# A nanobody against a helical face of an antibiotic biosynthesis monooxygenase

A surface rich in proline, alanine and methionine offers few side chains for hydrogen bonding, so a binder has to fit shallow nonpolar patches while accommodating exposed backbone and scattered charges. Such a site, mostly helical and bordered by strands, was the problem posed by an antibiotic biosynthesis monooxygenase from Actinomycetes.

Target sequence: MSVVRTHHYSVDPADFDELLVRRAALITAIRAAHSGLAEVRLTRLEDGTYTDAWRWDSAEQFGAALAALPDFPQAPAAMSLLTDATAVNGEIVDQR

Starting nanobody: QVQLQESGGGLVQAGGSLRLSCAVSGSISGIFGLGWYRQAPGKQREFVASISSRGSTYYRDSVKGRFTISRDNAKNTVYLQMNSLKPEDTAVYYCNAMKMLSDSRGNWYGYWGQGTQVTVSS

Folding the sequences together gives this model.
Amino acid sequence: MSVVRTHHYSVDPADFDELLVRRAALITAIRAAHSGLAEVRLTRLEDGTYTDAWRWDSAEQFGAALAALPDFPQAPAAMSLLTDATAVNGEIVDQR
Amino acid sequence: QVQLQESGGGLVQAGGSLRLSCAVSGSISGIFGLGWYRQAPGKQREFVASISSRGSTYYRDSVKGRFTISRDNAKNTVYLQMNSLKPEDTAVYYCNAMKMLSDSRGNWYGYWGQGTQVTVSS
Repeated sequence: MSVVRTHHYSVDPADFDELLVRRAALITAIRAAHSGLAEVRLTRLEDGTYTDAWRWDSAEQFGAALAALPDFPQAPAAMSLLTDATAVNGEIVDQR
Repeated sequence: QVQLQESGGGLVQAGGSLRLSCAVSGSISGIFGLGWYRQAPGKQREFVASISSRGSTYYRDSVKGRFTISRDNAKNTVYLQMNSLKPEDTAVYYCNAMKMLSDSRGNWYGYWGQGTQVTVSS
């Protein structure tokens, strides 16, 4: 069953290009060490905030990557640019 | 609930070296990343270096080969060794700690120190 971890956050517009650089480095590092990160989608909402949806092929692959987060110095580097960040995890129950 | 105290800043000639220290105290369980950031007057705060709880490091491209981040787990201290300093390295340097909250969702929070001034003269 595919699962999604979705962050919602703000970022200063002046930092946005730098966020994309650091976020790309994190995605690359995670994919080098873990399988199953199938899609990463960053969406700007109408209020100027963002949702950042990371889709995994299985709950097991997601859980392994989340537990290994302390191994990735790219994670705090990207996360330091974010404000008002929240996260939810979910299972994909219908996809067309 | 995490306290960060930077030290080791100062005035140095271009080409010189400084070592910054950041003592980490308080509720330190769950810290998964420590890092150094800097801010020059009128500029955005920028990433310099980070170190994971397992000791893996990541650097801003402009400081690779000149700066080294390290940690001493016995002292709960993170260091930034800065070599071959340039005037453009002049900034207030901030220590940061990223802490995983103890929920099952992997939520996190960032803590910042007060900063230490580094000034590099030509």

All structures were modelled, and every outcome reflects a predicted interface rather than a measured affinity. Numbering runs sequentially along each chain, not by an antibody scheme. A script chose the mutations, always in the binder, and each candidate was built on and compared with the baseline, the leading design at the time.

## The proline-rich stretch and its surroundings

The first candidate combined S52→N and S56→A in CDR2. S52 had hydrogen-bonded to the backbone of the target's P70 and touched D71 and P73, while S56 lay against P73. Computed binding went down, and no reliable pose emerged. Asparagine may have been too long for a bond made so close to the backbone, though the pair was not separated.

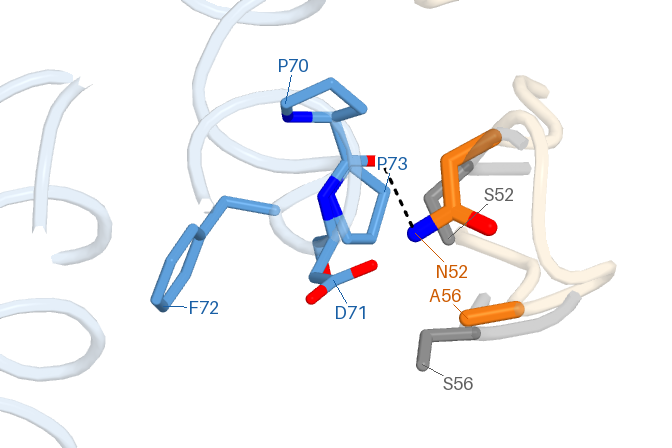
S52→N and S56→A near target P70, D71 and P73, with old side chains gray, new ones orange and target residues blue. Throughout, dashed lines are the polar contacts of just the one model drawn; some don't hold up in repeat predictions, and the text doesn't count them.

In CDR3, M98→F was paired with N107→W. The methionine had rested on the target's P76 and M79, and the asparagine had grazed R5 and A87. Computed binding fell. The complex could not be modelled with confidence, so crowding by the rigid rings was only a possibility.

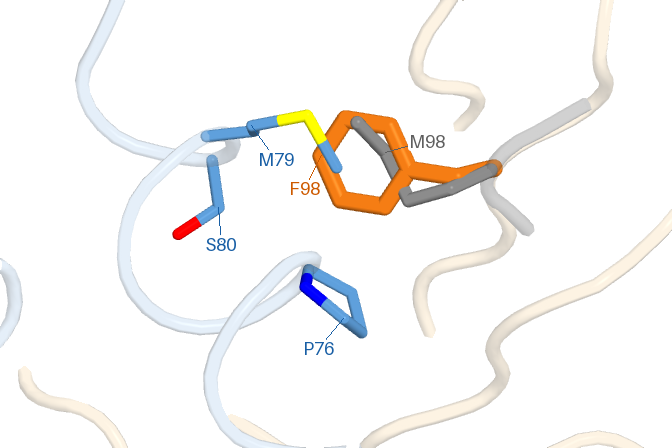
M98→F beside target P76, M79 and S80.

F32→I and Y58→I replaced an aromatic ring in each of CDR1 and CDR2. F32 had covered the target's P70, P76 and M79, and Y58 had covered P73, Q74 and A77. The result was lower computed binding and an uncertain placement. Rings stack well against proline, and branched isoleucine may have fitted poorly at either site.

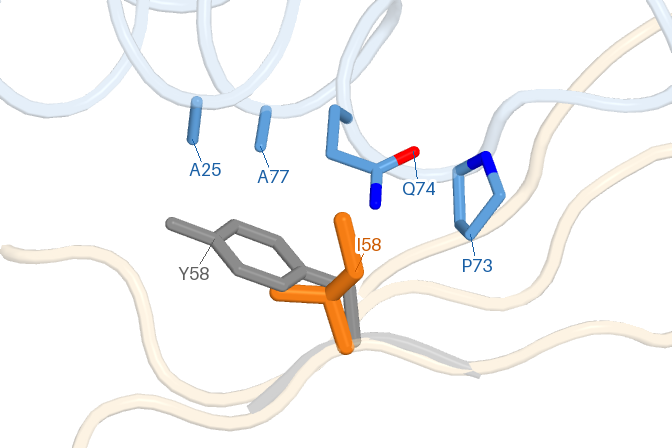
Y58→I, laid onto the earlier design's pose, near target P73, Q74 and A77.

## The strand edge and CDR2

N107→Q lengthened an amide that had only brushed the target's R5 and A87. Computed binding went up, making this the baseline. Q107 hydrogen-bonded to the backbone of A87, presumably because the extra methylene brought it within reach. Further hydrogen bonds joined binder Q44 to target D15, the binder's R105 backbone to target N89, and binder W108 to target H7.

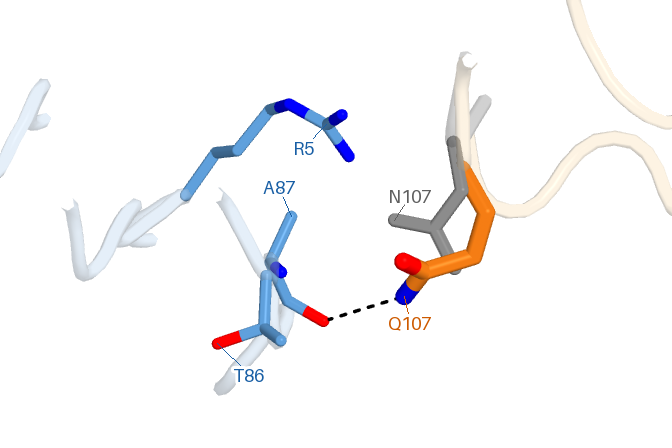
N107→Q beside target R5, T86 and A87.

S52→D came with W108→I. The serine had bonded to the target's P70 backbone, and the tryptophan had bonded to H7 while covering M79, L82 and A85. Computed binding dropped steeply, leaving no dependable pose. Aspartate could have been repelled by the target's D71, and isoleucine lacks both the breadth and the NH of an indole.

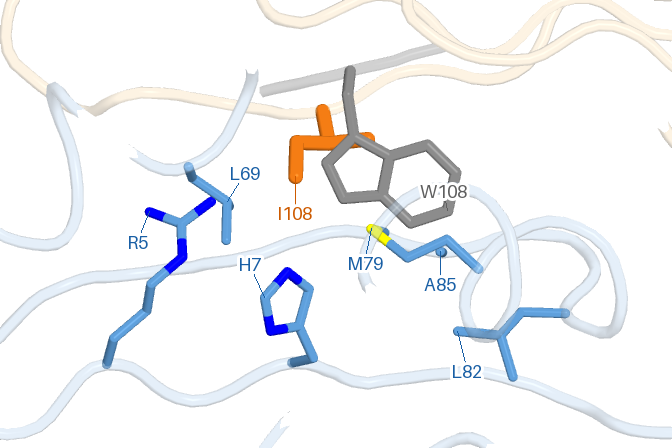
W108→I among target H7, M79, L82 and A85.

Another candidate carried I51→L and Y58→R. I51 had scarcely met the target's P73, whereas Y58 lay across P73, Q74 and A77. A large fall in computed binding followed, with the placement unresolved. A positive charge may have been unwelcome near the target's R22, or leucine may have disturbed the base of CDR2.

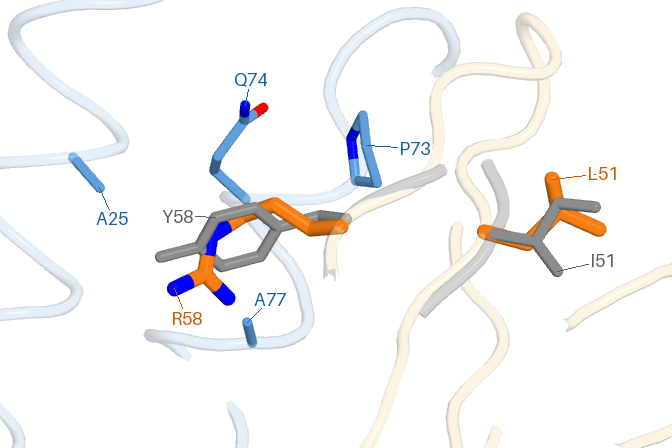
Y58→R and I51→L, laid onto the earlier design's pose, near target P73, Q74 and A77.

G110→N added a side chain at a CDR3 position without steady target contact. Computed binding declined. N110 just reached the target's M79, while binder Q44 lost its hydrogen bonds to target A14 and D15, and binder R60 came close to the like-charged target R22. Losing glycine's flexibility may have shifted how the nanobody sat.

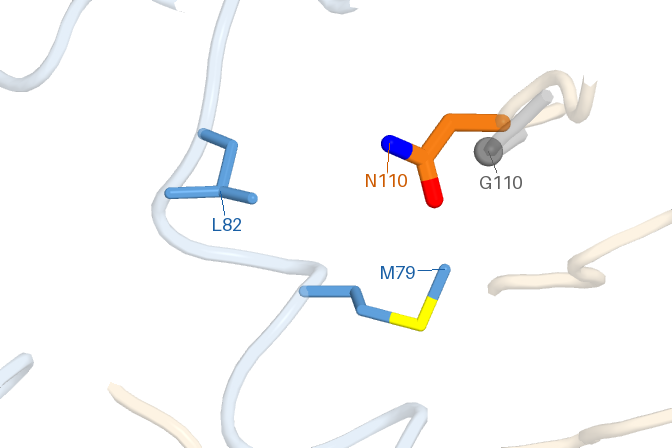
G110→N near target M79 and L82.

Y58→D exchanged the ring lying over the target's P73, Q74 and A77 for a short acid. Computed binding rose, and the mutation was kept. D58 still touched P73 and Q74, binder Y37 moved its backbone hydrogen bond from target P76 to A77, and binder R45 gained a salt bridge with target D15. The smaller residue perhaps let the framework settle differently. The target's R22 may also have favored an acid, although no salt bridge formed between them.

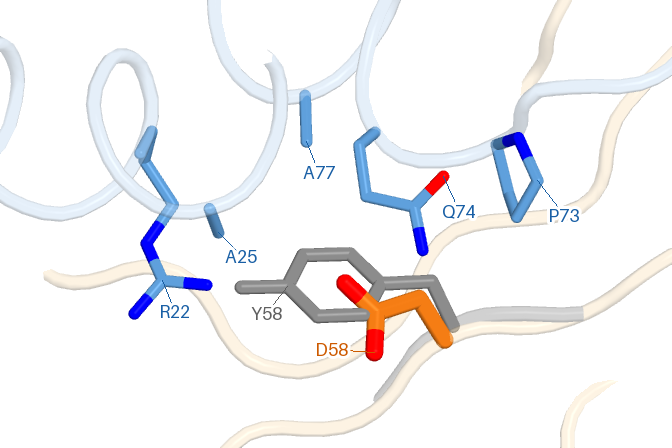
Y58→D near target R22, P73, Q74 and A77.

## The middle of the helical face

D58→G removed the side chain touching the target's P73 and Q74, while N96→Y enlarged a CDR3 residue that had skimmed P76 and S80. Computed binding went down sharply, and the model gave no trustworthy arrangement. Either the missing acid or a poorly accommodated tyrosine could have been responsible.

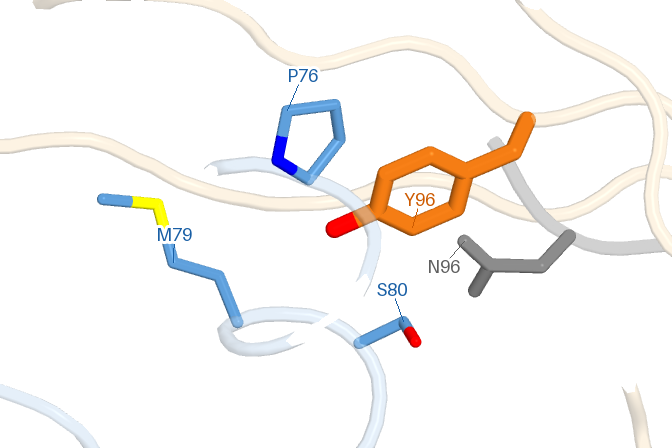
N96→Y beside target P76, M79 and S80.

S50→G deleted a CDR2 hydroxyl that had bonded to the backbone of the target's P73. Computed binding held about level, and the baseline stayed. Glycine kept only a faint contact with P73, suggesting that this hydrogen bond contributed little net benefit.

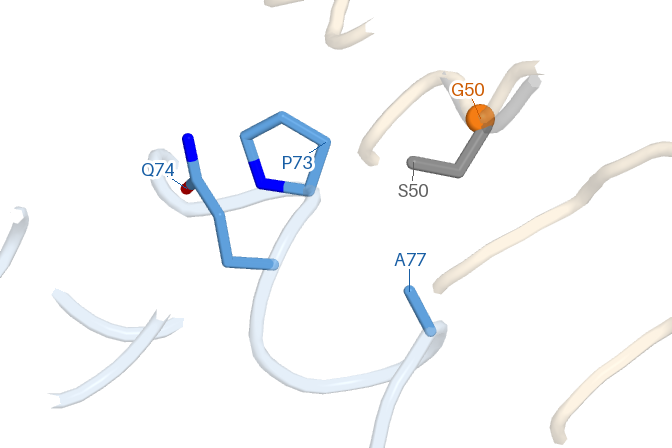
S50→G near target P73, Q74 and A77.

D58→T and W108→L altered residues that had touched the target's P73 and Q74, and M79, L82 and A85, respectively. The loss in computed binding was large. T58 retained only P73 and L108 only M79, and the salt bridge between binder R60 and target E18 disappeared. Leucine seemed too small to span the patch, but removal of the acid may have shared the blame.

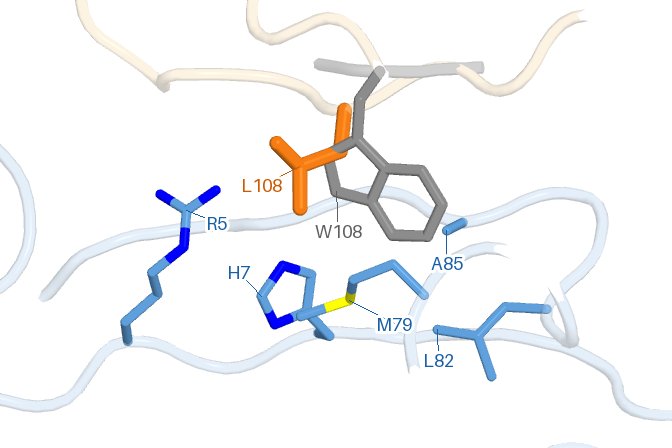
W108→L among target H7, M79, L82 and A85.

## CDR3 along the strands and the helix end

S56→G was combined with R105→N. S56 had leaned on the target's P73, and R105 had made glancing contact with R5, A87 and V88. Computed binding increased, and both mutations entered the baseline. G56 hardly touched P73, but the backbones of binder N105 and G106 bonded to target R5, and binder Q107 regained its bond to target A87. Removing a positive charge near R5 plausibly let the loop approach, though neither mutation was tested alone.

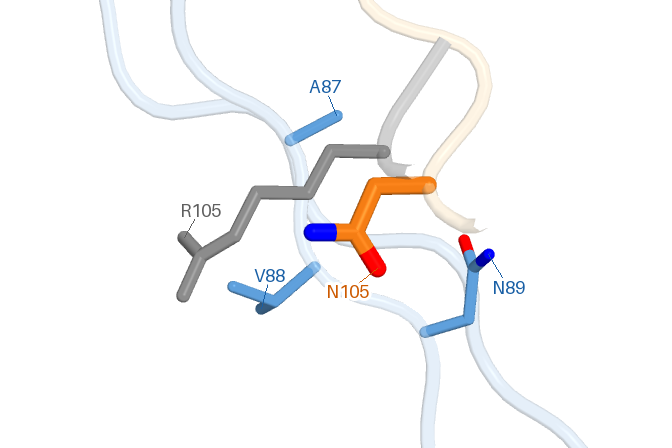
R105→N near target A87, V88 and N89.

Q107→N shortened the amide bonded to the target's A87 backbone, and G110→N again replaced the glycine that lacked a steady partner. Down went computed binding. N107 lost its bond, consistent with a need for glutamine's reach. N110 bonded to the backbone of target M79, S80 and L82, but binder S50, S52 and M98 each gave up some contact.

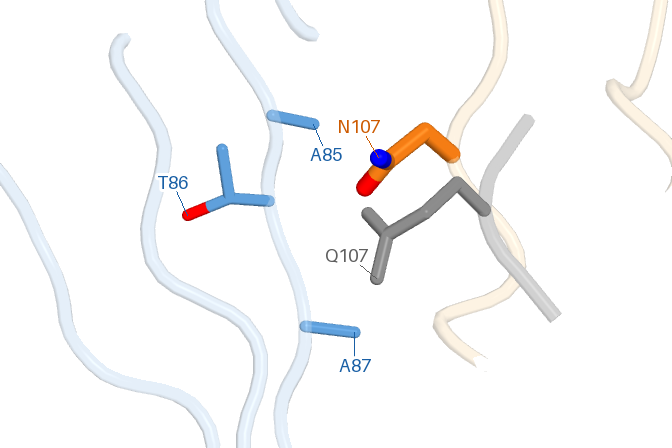
Q107→N beside target A85, T86 and A87.

G110→N was then applied alone to the same baseline, where the glycine still had no stable contact. This time computed binding fell a long way. N110 merely grazed the target's M79, S80 and L82. The contacts did not explain so large a loss, which may have arisen from loop strain.

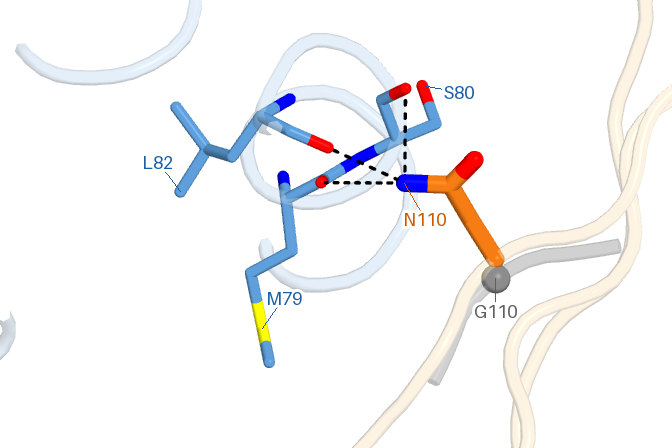
G110→N near target M79, S80 and L82.

M98→A trimmed a side chain resting on the target's P76, M79 and S80, accompanied by G110→N at the noncontacting glycine. Computed binding decreased. A98 reached only P76, and although N110 bonded to the target backbone around S80, binder N105 and G106 lost their bonds to target R5. The loop appeared to gain one attachment at the expense of another.

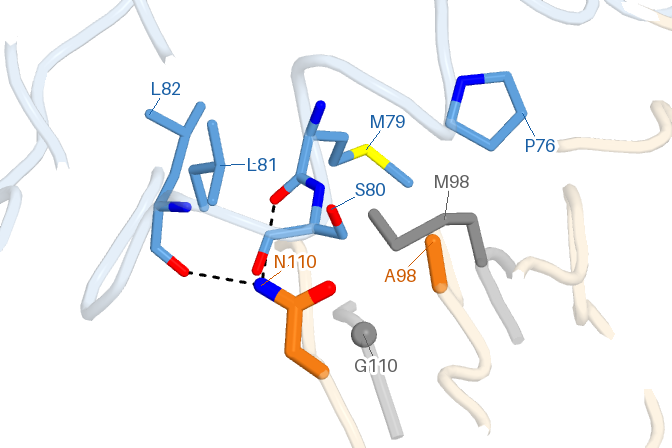
M98→A and G110→N near target P76, M79, S80 and L82.

## Around the target's P73 and P76

D58→E extended an acid that by then touched only the target's P73, and N96→F put a ring where the amide had lightly met P76 and S80. Computed binding climbed, and this candidate became the baseline. E58 formed a salt bridge with target R22 and a hydrogen bond with Q74, while F96 settled against P76 and S80, although binder Y37 lost its bond to S80. Longer reach and better nonpolar filling were both plausible causes. The earlier tyrosine at binder position 96 had come with D58→G, so its hydroxyl could not be singled out.

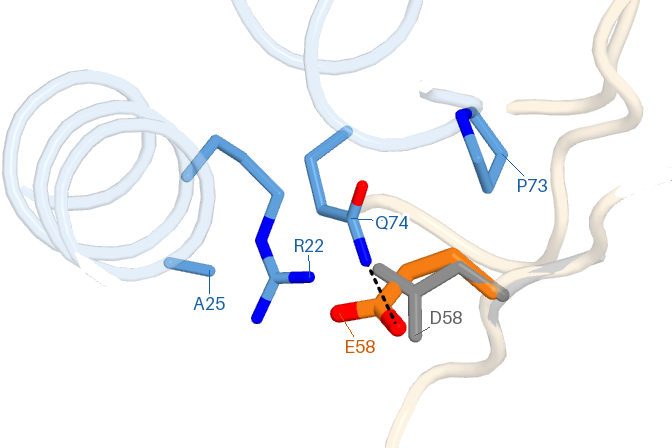
D58→E near target R22, P73 and Q74.

G33→L in CDR1 and I51→L in CDR2 changed residues in marginal contact with the target's P76 and P73, respectively. Computed binding plunged, and no convincing complex was obtained. There may have been no room for leucine at position 33, but I51→L had also featured in an earlier steep decline.

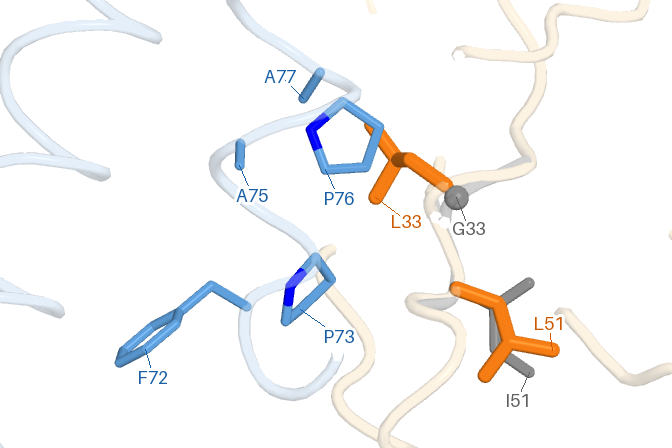
G33→L and I51→L, laid onto the earlier design's pose, near target P73 and P76.

F32→L replaced the ring touching the target's L69, P76 and M79. Computed binding was essentially unchanged, and phenylalanine was retained. L32 contacted L69 and P70, while binder F96, M98 and M100 gained contacts with target A77, A75 and L66, respectively. These adjustments may have made up for the ring.

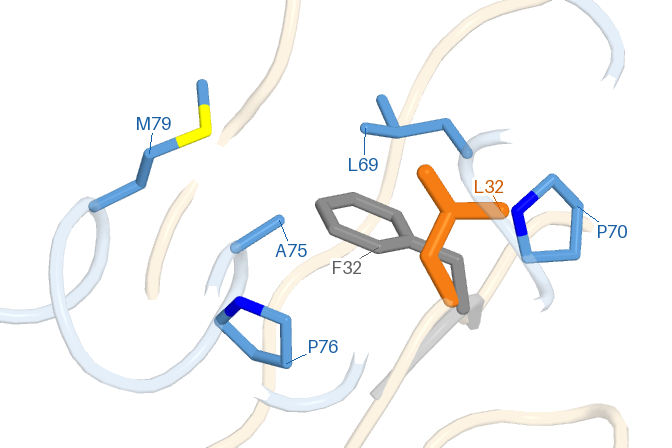
F32→L among target L69, P70, P76 and M79.

G56→N restored a side chain where glycine had only edged toward the target's P73. Computed binding stayed about the same, so the baseline stood. N56 lay against P73 and bonded to the D71 backbone, a gain perhaps offset by the cost of shedding water.

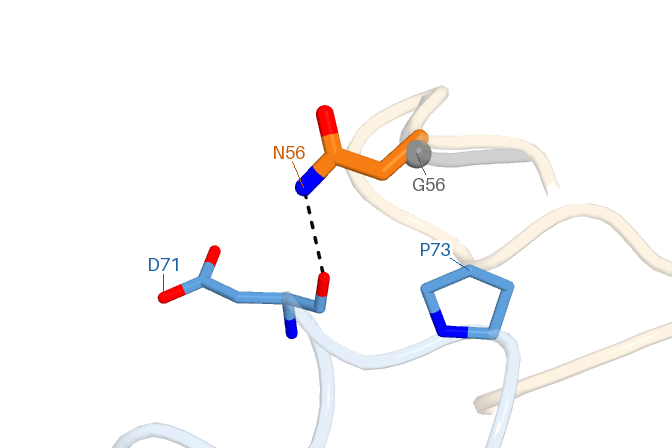
G56→N beside target D71 and P73.

## The complete interface

The best design was the baseline established by D58→E and N96→F. Relative to the start, it carried S56→G, Y58→E, N96→F, R105→N and N107→Q. Its computed binding was far higher, and its interface was predicted with confidence.

Final nanobody: QVQLQESGGGLVQAGGSLRLSCAVSGSISGIFGLGWYRQAPGKQREFVASISSRGGTEYRDSVKGRFTISRDNAKNTVYLQMNSLKPEDTAVYYCFAMKMLSDSNGQWYGYWGQGTQVTVSS

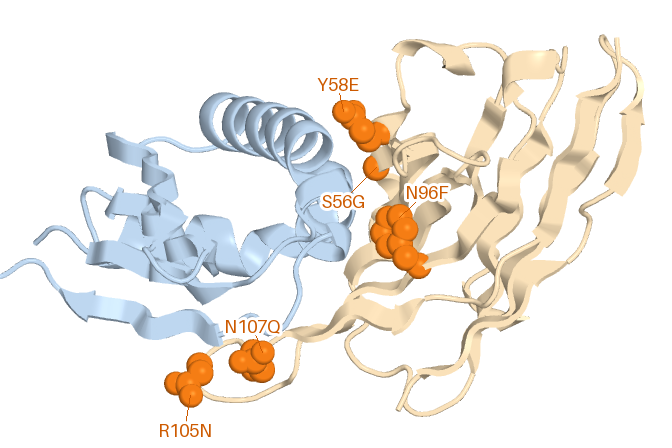
The final complex, with the target pale blue, the binder pale orange and side chains that differ from the start as orange spheres.

The predictions favored nonpolar cover over the target's L69, P76, M79, L82 and A85, supplied by binder F32, F96, M98 and the broad indole of W108. Leucine served about equally well at position 32. Around this center, they favored an acid at 58, with glutamate reaching target R22, a small hydroxyl at 52 for the P70 backbone, glutamine at 107 for the backbone around A85 to A87, and a neutral residue at 105 near R5. Binder R45, R54 and R60 paired with target D15, D71 and E18, respectively, but were never varied.

Binder positions 50 and 56 tolerated the small or polar alternatives tested singly. The clearest thing to avoid was asparagine in place of G110, which lowered computed binding even when it made hydrogen bonds. On the weaker evidence of paired mutations, the predictions also disfavored shrinking W108, enlarging G33 or S52, placing a positive charge at 58, and exchanging I51 for leucine.